# Fitting a minibinder to a uracil-DNA glycosylase

The surface we are looking at is a patch of loops and neighbouring helices, rich in lysine and arginine and dotted with aromatic rings. It belongs to our target, the G/U mismatch-specific uracil-DNA glycosylase from Sulfurimonas. A 64-residue minibinder covered it, mainly with its second helix and second strand. Nothing here was measured: every structure and every effect on binding came from a model.

The target sequence: MRVKHKLLKEYPLQGRKTLIIGTFNPDVACNDAEFFYGRAKNFFWRLLPEVFGKESLKGDVQKQKEFLMQHDIELSDLILSVEMSEKDICSYGDDKLKEVIEWNTPNILKTLSKGKTKEVYFTRKSFDKNVQNIRDEIYKIKEFCDKNGIKFGFLPTPSRFYSEKKLQEWRSAFN

The starting binder: MTLPIRVVSNPKEREETAKAVVEAVAPYVSDQPELLKELLEFLLEEFDEDSDEPQTVNFEVEVD

Folding the sequences together gives this model.
């Protein structure tokens, strides 16, 4: 079945100073996230505010949006739509995103071409053979950044667990 | 609900401790293999194997 991104139509790229790219946010019934990184097992809305010396914004979408605007940050993902089997639509594993129908890469590169974005981050650092397509796609964006003097960094995933080491890696990347 | 976890171990026993912690955490995170693998790798990296003193490692997981 074709699964579309839940949020990107509502939140188009504007060319803010900082762009943080994730992988996907499926528009399916089991995904009740109201905003990017809104699932319970995601620590994005603790890690990112802590980089700026602020308390967690987990669960508070309005303050999350205000924070992004205040720091000139915008969020996006690599995938607009993907073909998935019914058994996989609620698994949330990047390794299930093999049959991408539409990449968001053209929209991202068009936005970066406007020359307003100064730094780009991707919320995944490690890649194995099961996510080769995602690695190949984010490297197109990294190559564009490198050629155009845009800072590009990989972040350890904000999902799964939180640690002080992960926070220090996030702080280091944003420095 | 976020569950804070504090591990205190002699670094010379770091592999045994890391495996025991991962096994203890697994039921609370529904045995997610990607989480457990990354947690094991994290714990093995955090212990300084050259130290003779007990070390403390802290992390947090979201349960249910």
């Amino acid at each position: 079945m074709r699964v579309k991104h839940k949020l990107l139509k509502e939140y188009p790229l504007q060319g803010r100073k900082t762009l943080i790219i994730g992988t996907f946010n499926p528009d399916v019934a089991c995904n009740d996230a109201e905003f990017f990184y809104g699932r319970a097992k995601n620590f994005f809305w603790r890690l990112l505010p802590e980089v700026f010396g602020k308390e967690s914004l987990k669960g508070d979408v309005q303050k999350q949006k205000e924070f992004l605007m205040q720091h000139d940050i915008e969020l996006s993902d690599l995938i607009l739509s993907v073909e998935m089997s019914e058994k996989d639509i609620c698994s949330y594993g990047d390794d299930k995103l093999k049959e991408v129908i539409e990449w968001n890469t053209p929209n991202i590169l068009k936005t970066l071409s406007k020359g307003k974005t100064k730094e780009v981050y991707f919320t995944r650092k490690s890649f194995d053979k099961n996510v080769q397509n995602i690695r190949d796609e984010i490297y197109k964006i990294k190559e564009f950044c490198d050629k155009n003097g845009i800072k590009f960094g990989f972040l350890p995933t904000p999902s799964r667990f939180y640690s002080e080491k992960k926070l220090q890696e996030w702080r280091s990347a944003f420095n | 609900m976020t569950l804070p976890i504090r591990v205190v171990s002699n670094p010379k026993e770091r592999e045994e401790t890391a495996k025991a912690v991962v096994e203890a955490v697994a039921p609370y995170v529904s045995d997610q293999p990607e989480l457990l693998k990354e947690l094991l790798e994290f714990l093995l990296e955090e212990f300084d194997e050259d130290s003779d003193e007990p070390q403390t490692v802290n992390f947090e997981v979201e349960v249910d």

Each trial made its replacements in the incumbent, the best design up to that point, and was judged against it. Residues belong to the binder unless I assign them to the target.

## 1. Thr2Glu + Glu62Asp

Here's what Thr2Glu + Glu62Asp did to this binder: it left predicted affinity about unchanged. Thr2 had no steady contact, whereas Glu2 reached target Phe43 and formed salt bridges with target Arg46 and Lys58. The shorter Asp62 kept its bridge to target Lys58 but lost touch with target Ala40. The new bridges brought no net benefit, and the starting design stayed.

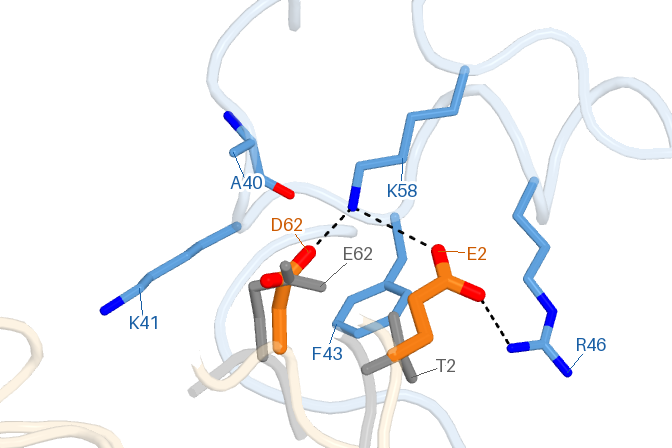
Thr2Glu and Glu62Asp by target Lys41, Phe43, Arg46 and Lys58, with old side chains gray, new ones orange and target residues blue. Here and below, any dashes link polar atoms that lie close in one sampled model; the description keeps to bonds found in a majority of the models.

## 2. Val29Ile + Leu35Ala

With Val29Ile + Leu35Ala engineered in, the target was predicted to find an essentially unchanged partner. Ile29, in the first helix, only grazed the target, much as valine had. Ala35, in the second, still met target Arg160, suggesting that leucine's extra bulk had added little. Neither replacement was kept.

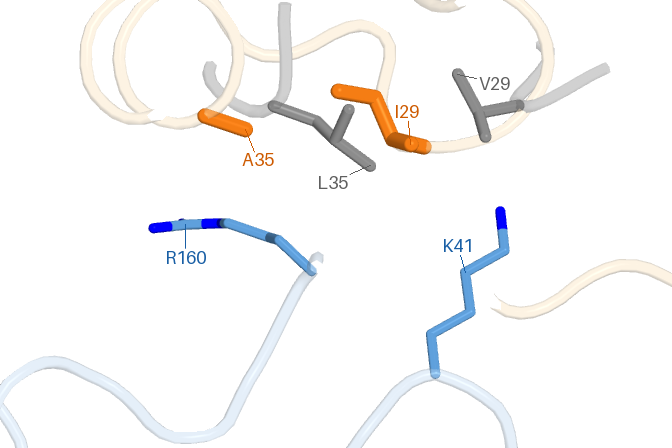
Val29Ile and Leu35Ala near target Lys41 and Arg160.

## 3. Lys12Arg + Thr56Val

Now, when it came to Lys12Arg + Thr56Val, modelled binding stayed about where it was. Neither position steadily touched the target before or after, which probably explains the indifference. The incumbent remained.

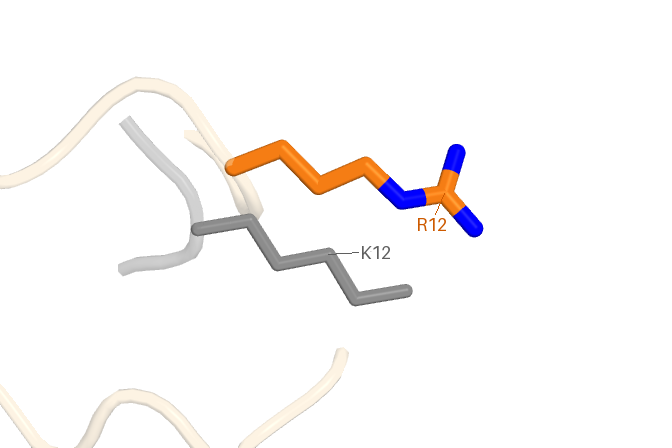
Lys12Arg, with the old binder laid onto the new pose and no target residue close enough to draw.

## 4. Glu46Asp + Phe59Trp

Glu46Asp + Phe59Trp lowered predicted affinity sharply. Glu46 had formed a salt bridge with target Lys165, and Phe59, on the second strand, had brushed target Phe161, Tyr162 and Ser163. The variant could not be placed reliably and was dropped. A shortened acid or an oversized ring might have been responsible.

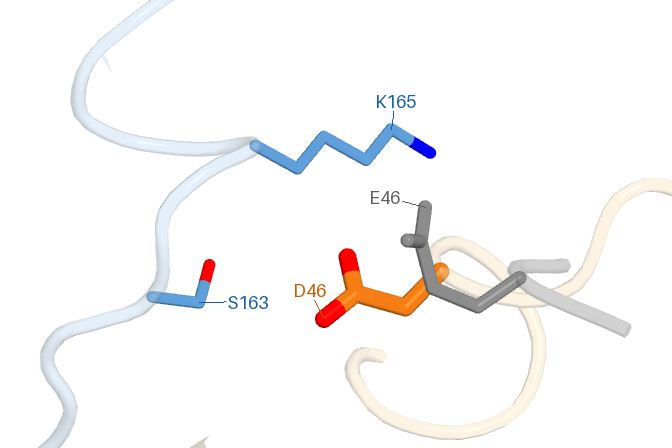
Glu46Asp by target Ser163 and Lys165.

## 5. Phe47Leu + Val61Ala

Given Phe47Leu + Val61Ala, the target was expected to find a tighter partner. Val61 had only skimmed target Phe43, Arg160 and Phe161, but Ala61 settled against that last ring. Leu47, in a loop, gained a faint contact with target Lys165. The pose shifted, and Lys37 paired with target Asp95. Perhaps the smaller side chain let the strand sit closer, though the replacements were not tested separately. This became the incumbent.

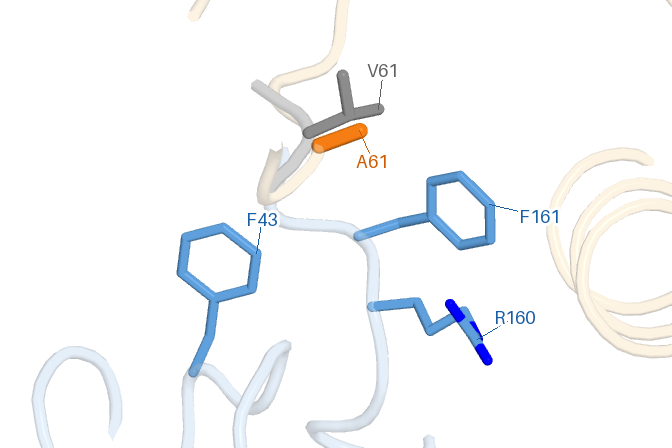
Val61Ala among target Phe43, Arg160 and Phe161.

## 6. Thr2Ile + Ala20Glu

As for Thr2Ile + Ala20Glu, computed binding got better. Ile2, on the first strand, brought a hydrophobic group within light contact of target Phe43, while position 20 stayed off the interface. Glu62 gained a hydrogen bond to the backbone of target Lys41 but lost one to target Arg160. These mixed changes do not clearly explain the gain. Both replacements were carried forward.

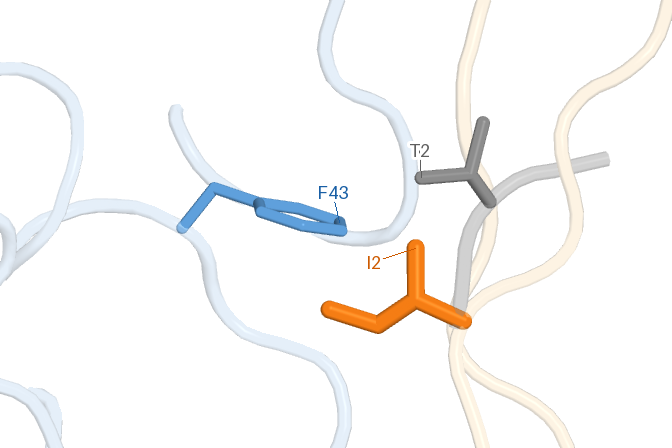
Thr2Ile by target Phe43, with the old binder laid onto the new pose.

## 7. Pro11Ser + Leu35Tyr

Here's what Pro11Ser + Leu35Tyr did: it raised predicted affinity by a large margin. Leu35 had rested against target Arg160 and Phe161, and Tyr35 extended to target Lys41 as well. An aromatic face suits both a neighbouring ring and long, positively charged side chains. Glu62 also regained its backbone bond to target Arg160. Position 11 never steadily met the target, making tyrosine the likelier contributor, though not a proven one. The pair entered the incumbent.

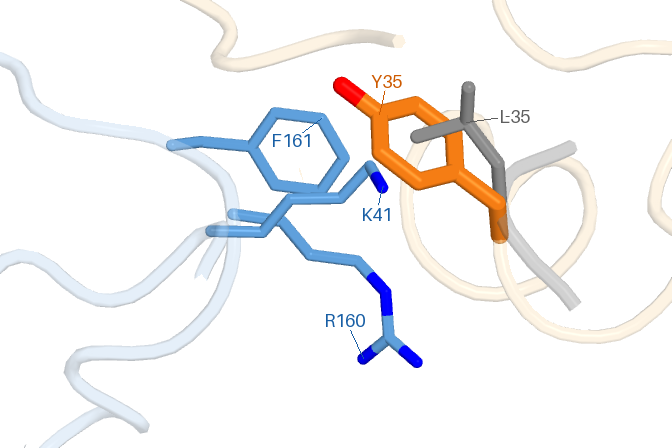
Leu35Tyr among target Lys41, Arg160 and Phe161.

## 8. Leu40Ala + Ala61Val

With Leu40Ala + Ala61Val built in, the target was predicted to find a much looser partner. Restoring valine turned snug contact with target Phe161 into a glancing one, and Tyr35 lost target Lys41. That fits a need for something small at 61, although trimming Leu40, off the interface, could have unsettled the binder itself. The incumbent stood.

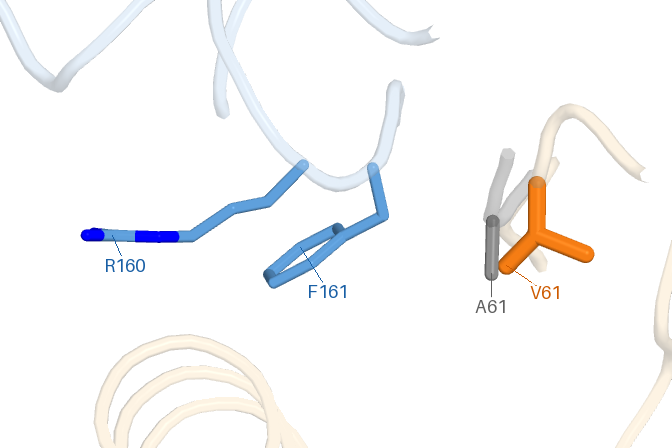
Ala61Val by target Arg160 and Phe161.

## 9. Phe59Leu + Glu62Met

When it came to Phe59Leu + Glu62Met, modelled binding got far worse. Phe59 had leaned on target Ser163, while Glu62 had bridged to target Lys58 and hydrogen-bonded to the backbone of target Lys41. Methionine has no charge for such a bridge, but without a trustworthy pose the cause remained open. Both were discarded.

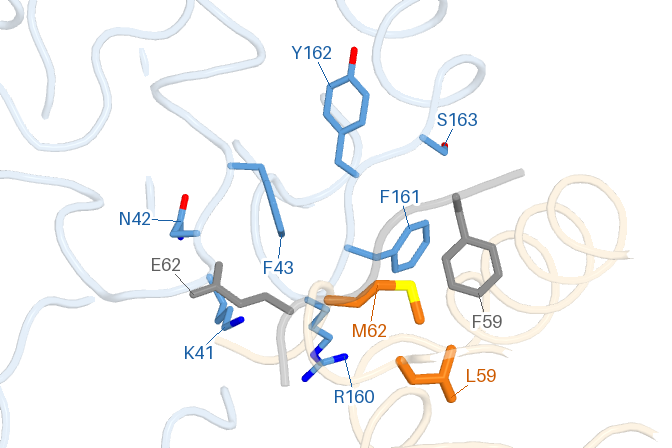
Phe59Leu and Glu62Met near target Lys41, Phe43, Arg160 and Ser163.

## 10. Glu46Asp + Glu60Trp

Glu46Asp + Glu60Trp cut predicted affinity steeply. Asp46 preserved the contacts with target Ser163 and Lys165. Trp60 kept the backbone bond and packing with target Tyr162 but gave up the salt bridge to target Arg46. That lost charge pair is a plausible cause, though Asp46 cannot be cleared. Neither was retained.

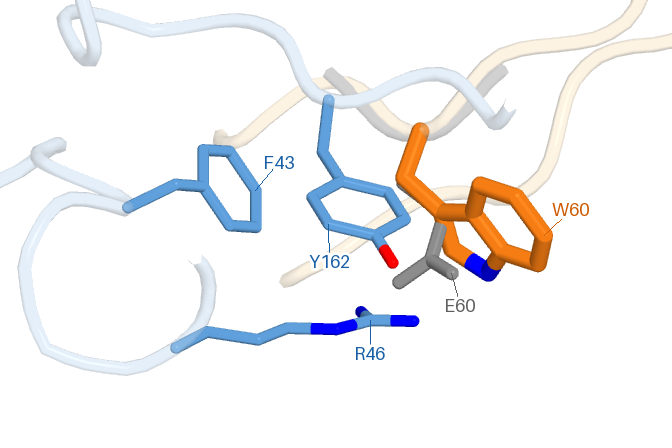
Glu60Trp by target Phe43, Arg46 and Tyr162.

## 11. Leu39Ile + Asn58Ala

Offered Leu39Ile + Asn58Ala, the target was expected to find a far looser partner. Position 39 still met target Phe161, and 58 still grazed target Ser163, so these contacts explain little. Elsewhere, Tyr35 lost target Lys41 and Phe59 lost target Ser163. Isoleucine, branching close to the backbone, may have fitted the helix less well. The incumbent held.

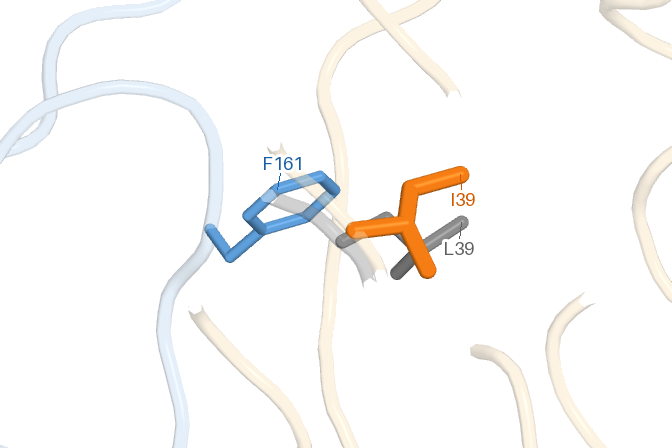
Leu39Ile beside target Phe161.

## 12. Tyr35Leu + Glu62Met

Turning to Tyr35Leu + Glu62Met, computed binding got much worse. Leu35 touched only target Arg160, surrendering target Lys41 and Phe161. Met62 lay along the target's Lys41 to Phe43 loop but lacked glutamate's salt bridge and side-chain hydrogen bond. Its extra packing apparently could not cover these losses, and the pair was dropped.

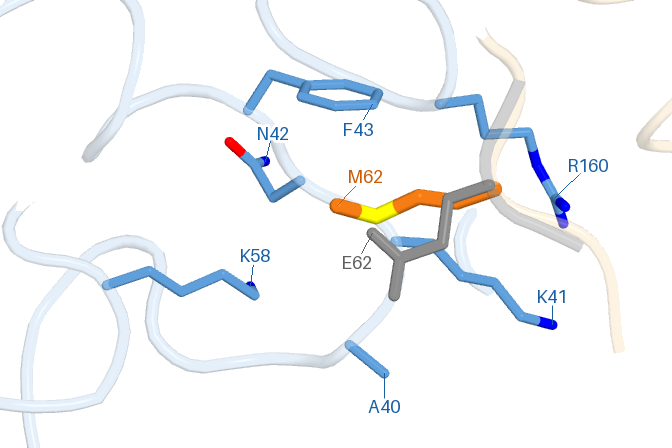
Glu62Met near target Lys41, Asn42, Phe43 and Lys58.

## 13. Tyr35Leu + Lys37Arg

Here's what Tyr35Leu + Lys37Arg did: it lowered predicted affinity greatly. Leucine again reached only target Arg160. Lys37 had by now been paired with target Asp128, but arginine, despite the same charge, found no steady partner. Either loss could have mattered, and the incumbent stayed.

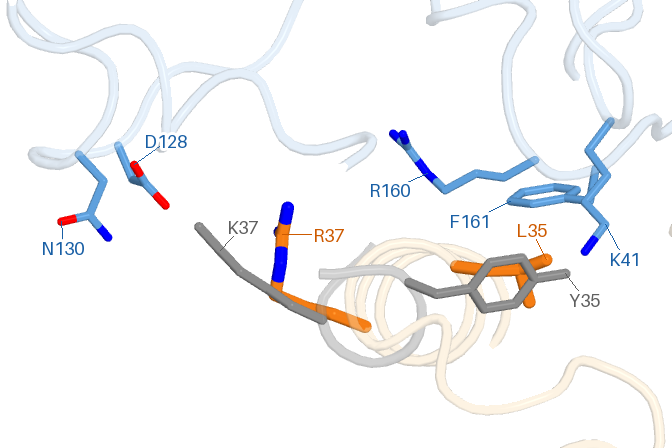
Tyr35Leu and Lys37Arg with target Lys41, Asp128, Arg160 and Phe161.

## 14. Glu34Tyr + Leu39Asn

With Glu34Tyr + Leu39Asn in place, the target was predicted to find a much looser partner. Tyr34 removed a like-charge encounter with target Asp95, but also a salt bridge to target Lys96. Asn39 put a polar amide against target Phe161, probably a poor substitute for leucine, and Tyr35 lost that ring. Neither went forward.

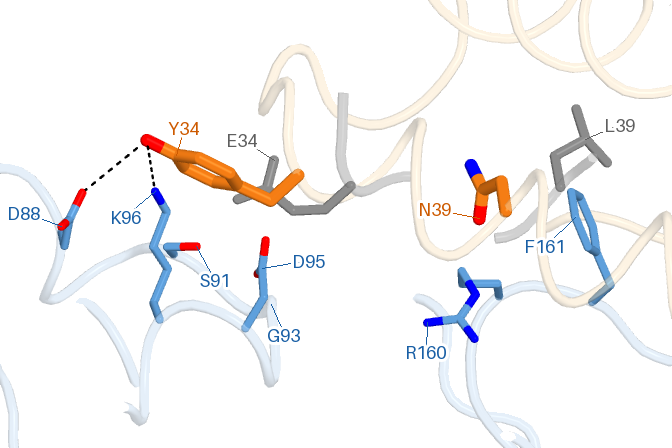
Glu34Tyr and Leu39Asn with target Asp95, Lys96, Arg160 and Phe161.

## 15. Glu38Ile + Leu39Ile

For Glu38Ile + Leu39Ile, modelled binding got far worse. Glu38 had formed a salt bridge with target Arg160, and Leu39 had covered target Phe161. No dependable pose emerged, so I can only suspect the missing charge, or the adjacent branched residues in a helix. The variant was set aside.

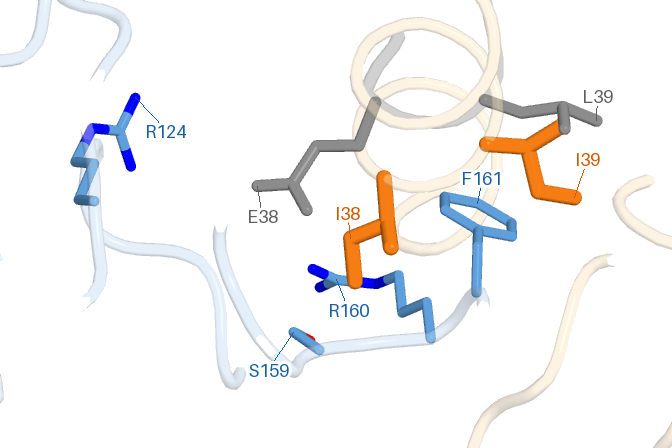
Glu38Ile and Leu39Ile near target Arg160 and Phe161, with the variant laid onto the earlier design's pose.

## 16. Glu38Tyr + Glu62Val

Glu38Tyr + Glu62Val lowered predicted affinity. Tyr38 still lay against target Arg160, and Val62 kept its backbone bond to that residue and its contact with target Lys41 and Phe43. The salt bridges to target Arg160 and Lys58 were gone, however, suggesting that packing only partly made up for charge. The incumbent remained.

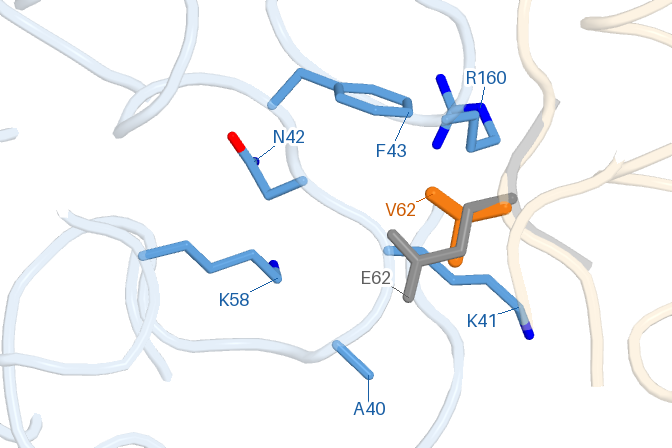
Glu62Val near target Lys41, Phe43, Lys58 and Arg160.

## 17. Tyr35Leu + Ala61Ile

Presented with Tyr35Leu + Ala61Ile, the target was expected to find a far looser partner. Leu35 again kept only target Arg160. Ile61, like valine before it, merely skimmed target Phe161, and Leu39 lost that ring too. New salt bridges from Glu45 and Glu46 to target Lys165 did not rescue the design, which was dropped.

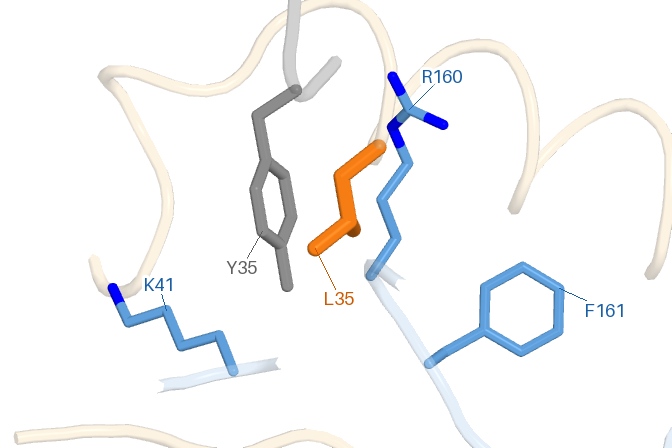
Tyr35Leu among target Lys41, Arg160 and Phe161.

## 18. Phe59Tyr + Glu62Met

Now, when it came to Phe59Tyr + Glu62Met, computed binding got much worse. The replacements added a hydroxyl to the ring that had met target Ser163 and removed the acid paired with target Lys58. The binder's placement was too uncertain to tell their effects apart, and the incumbent stood.

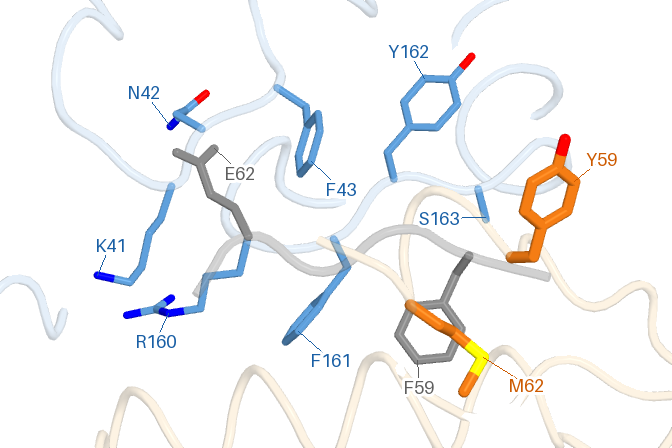
Phe59Tyr and Glu62Met near target Lys41, Phe43, Arg160 and Ser163, with the variant laid onto the earlier design's pose.

## What this target wants

The best design came from trial 7 and carried Thr2Ile + Pro11Ser + Ala20Glu + Leu35Tyr + Phe47Leu + Val61Ala. It was predicted to bind far better than the start, with a confidently modelled interface.

Its sequence: MILPIRVVSNSKEREETAKEVVEAVAPYVSDQPEYLKELLEFLLEELDEDSDEPQTVNFEAEVD

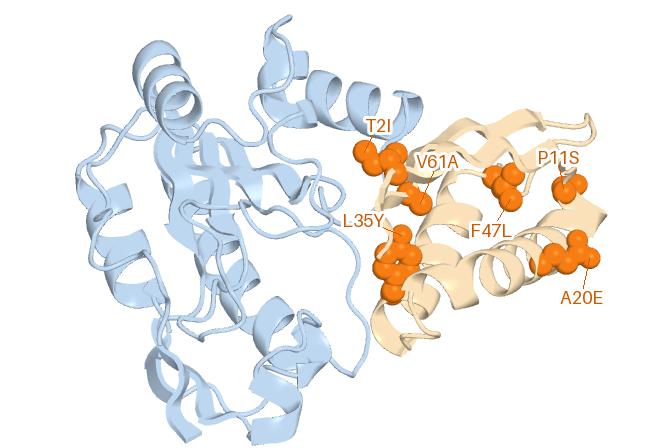
The final complex, target pale blue and binder pale orange, with side chains that differ from the start as orange spheres.

The predictions favored a close fit around target Arg160 and Phe161: an aromatic Tyr35 that also reached target Lys41, hydrophobic Leu39 and Phe42, and a small Ala61. The second strand made backbone hydrogen bonds through positions 60 and 62, with Phe59 against target Ser163 and Ile2 nearby against target Phe43.

Around that core, they favored acids facing the target's positive charges: Glu38 with target Arg160, Glu60 with target Arg46, and Glu62 with target Lys58, where aspartate also seemed tolerable. Glu34 and Lys37 added bridges to target Lys96 and Asp128.

They argued against branched bulk at 61, a return to leucine at 35, uncharged substitutes for those acids, shortening Glu46, and disturbing Leu39 or Phe59. Because replacements always came in pairs, each of these preferences remains an inference.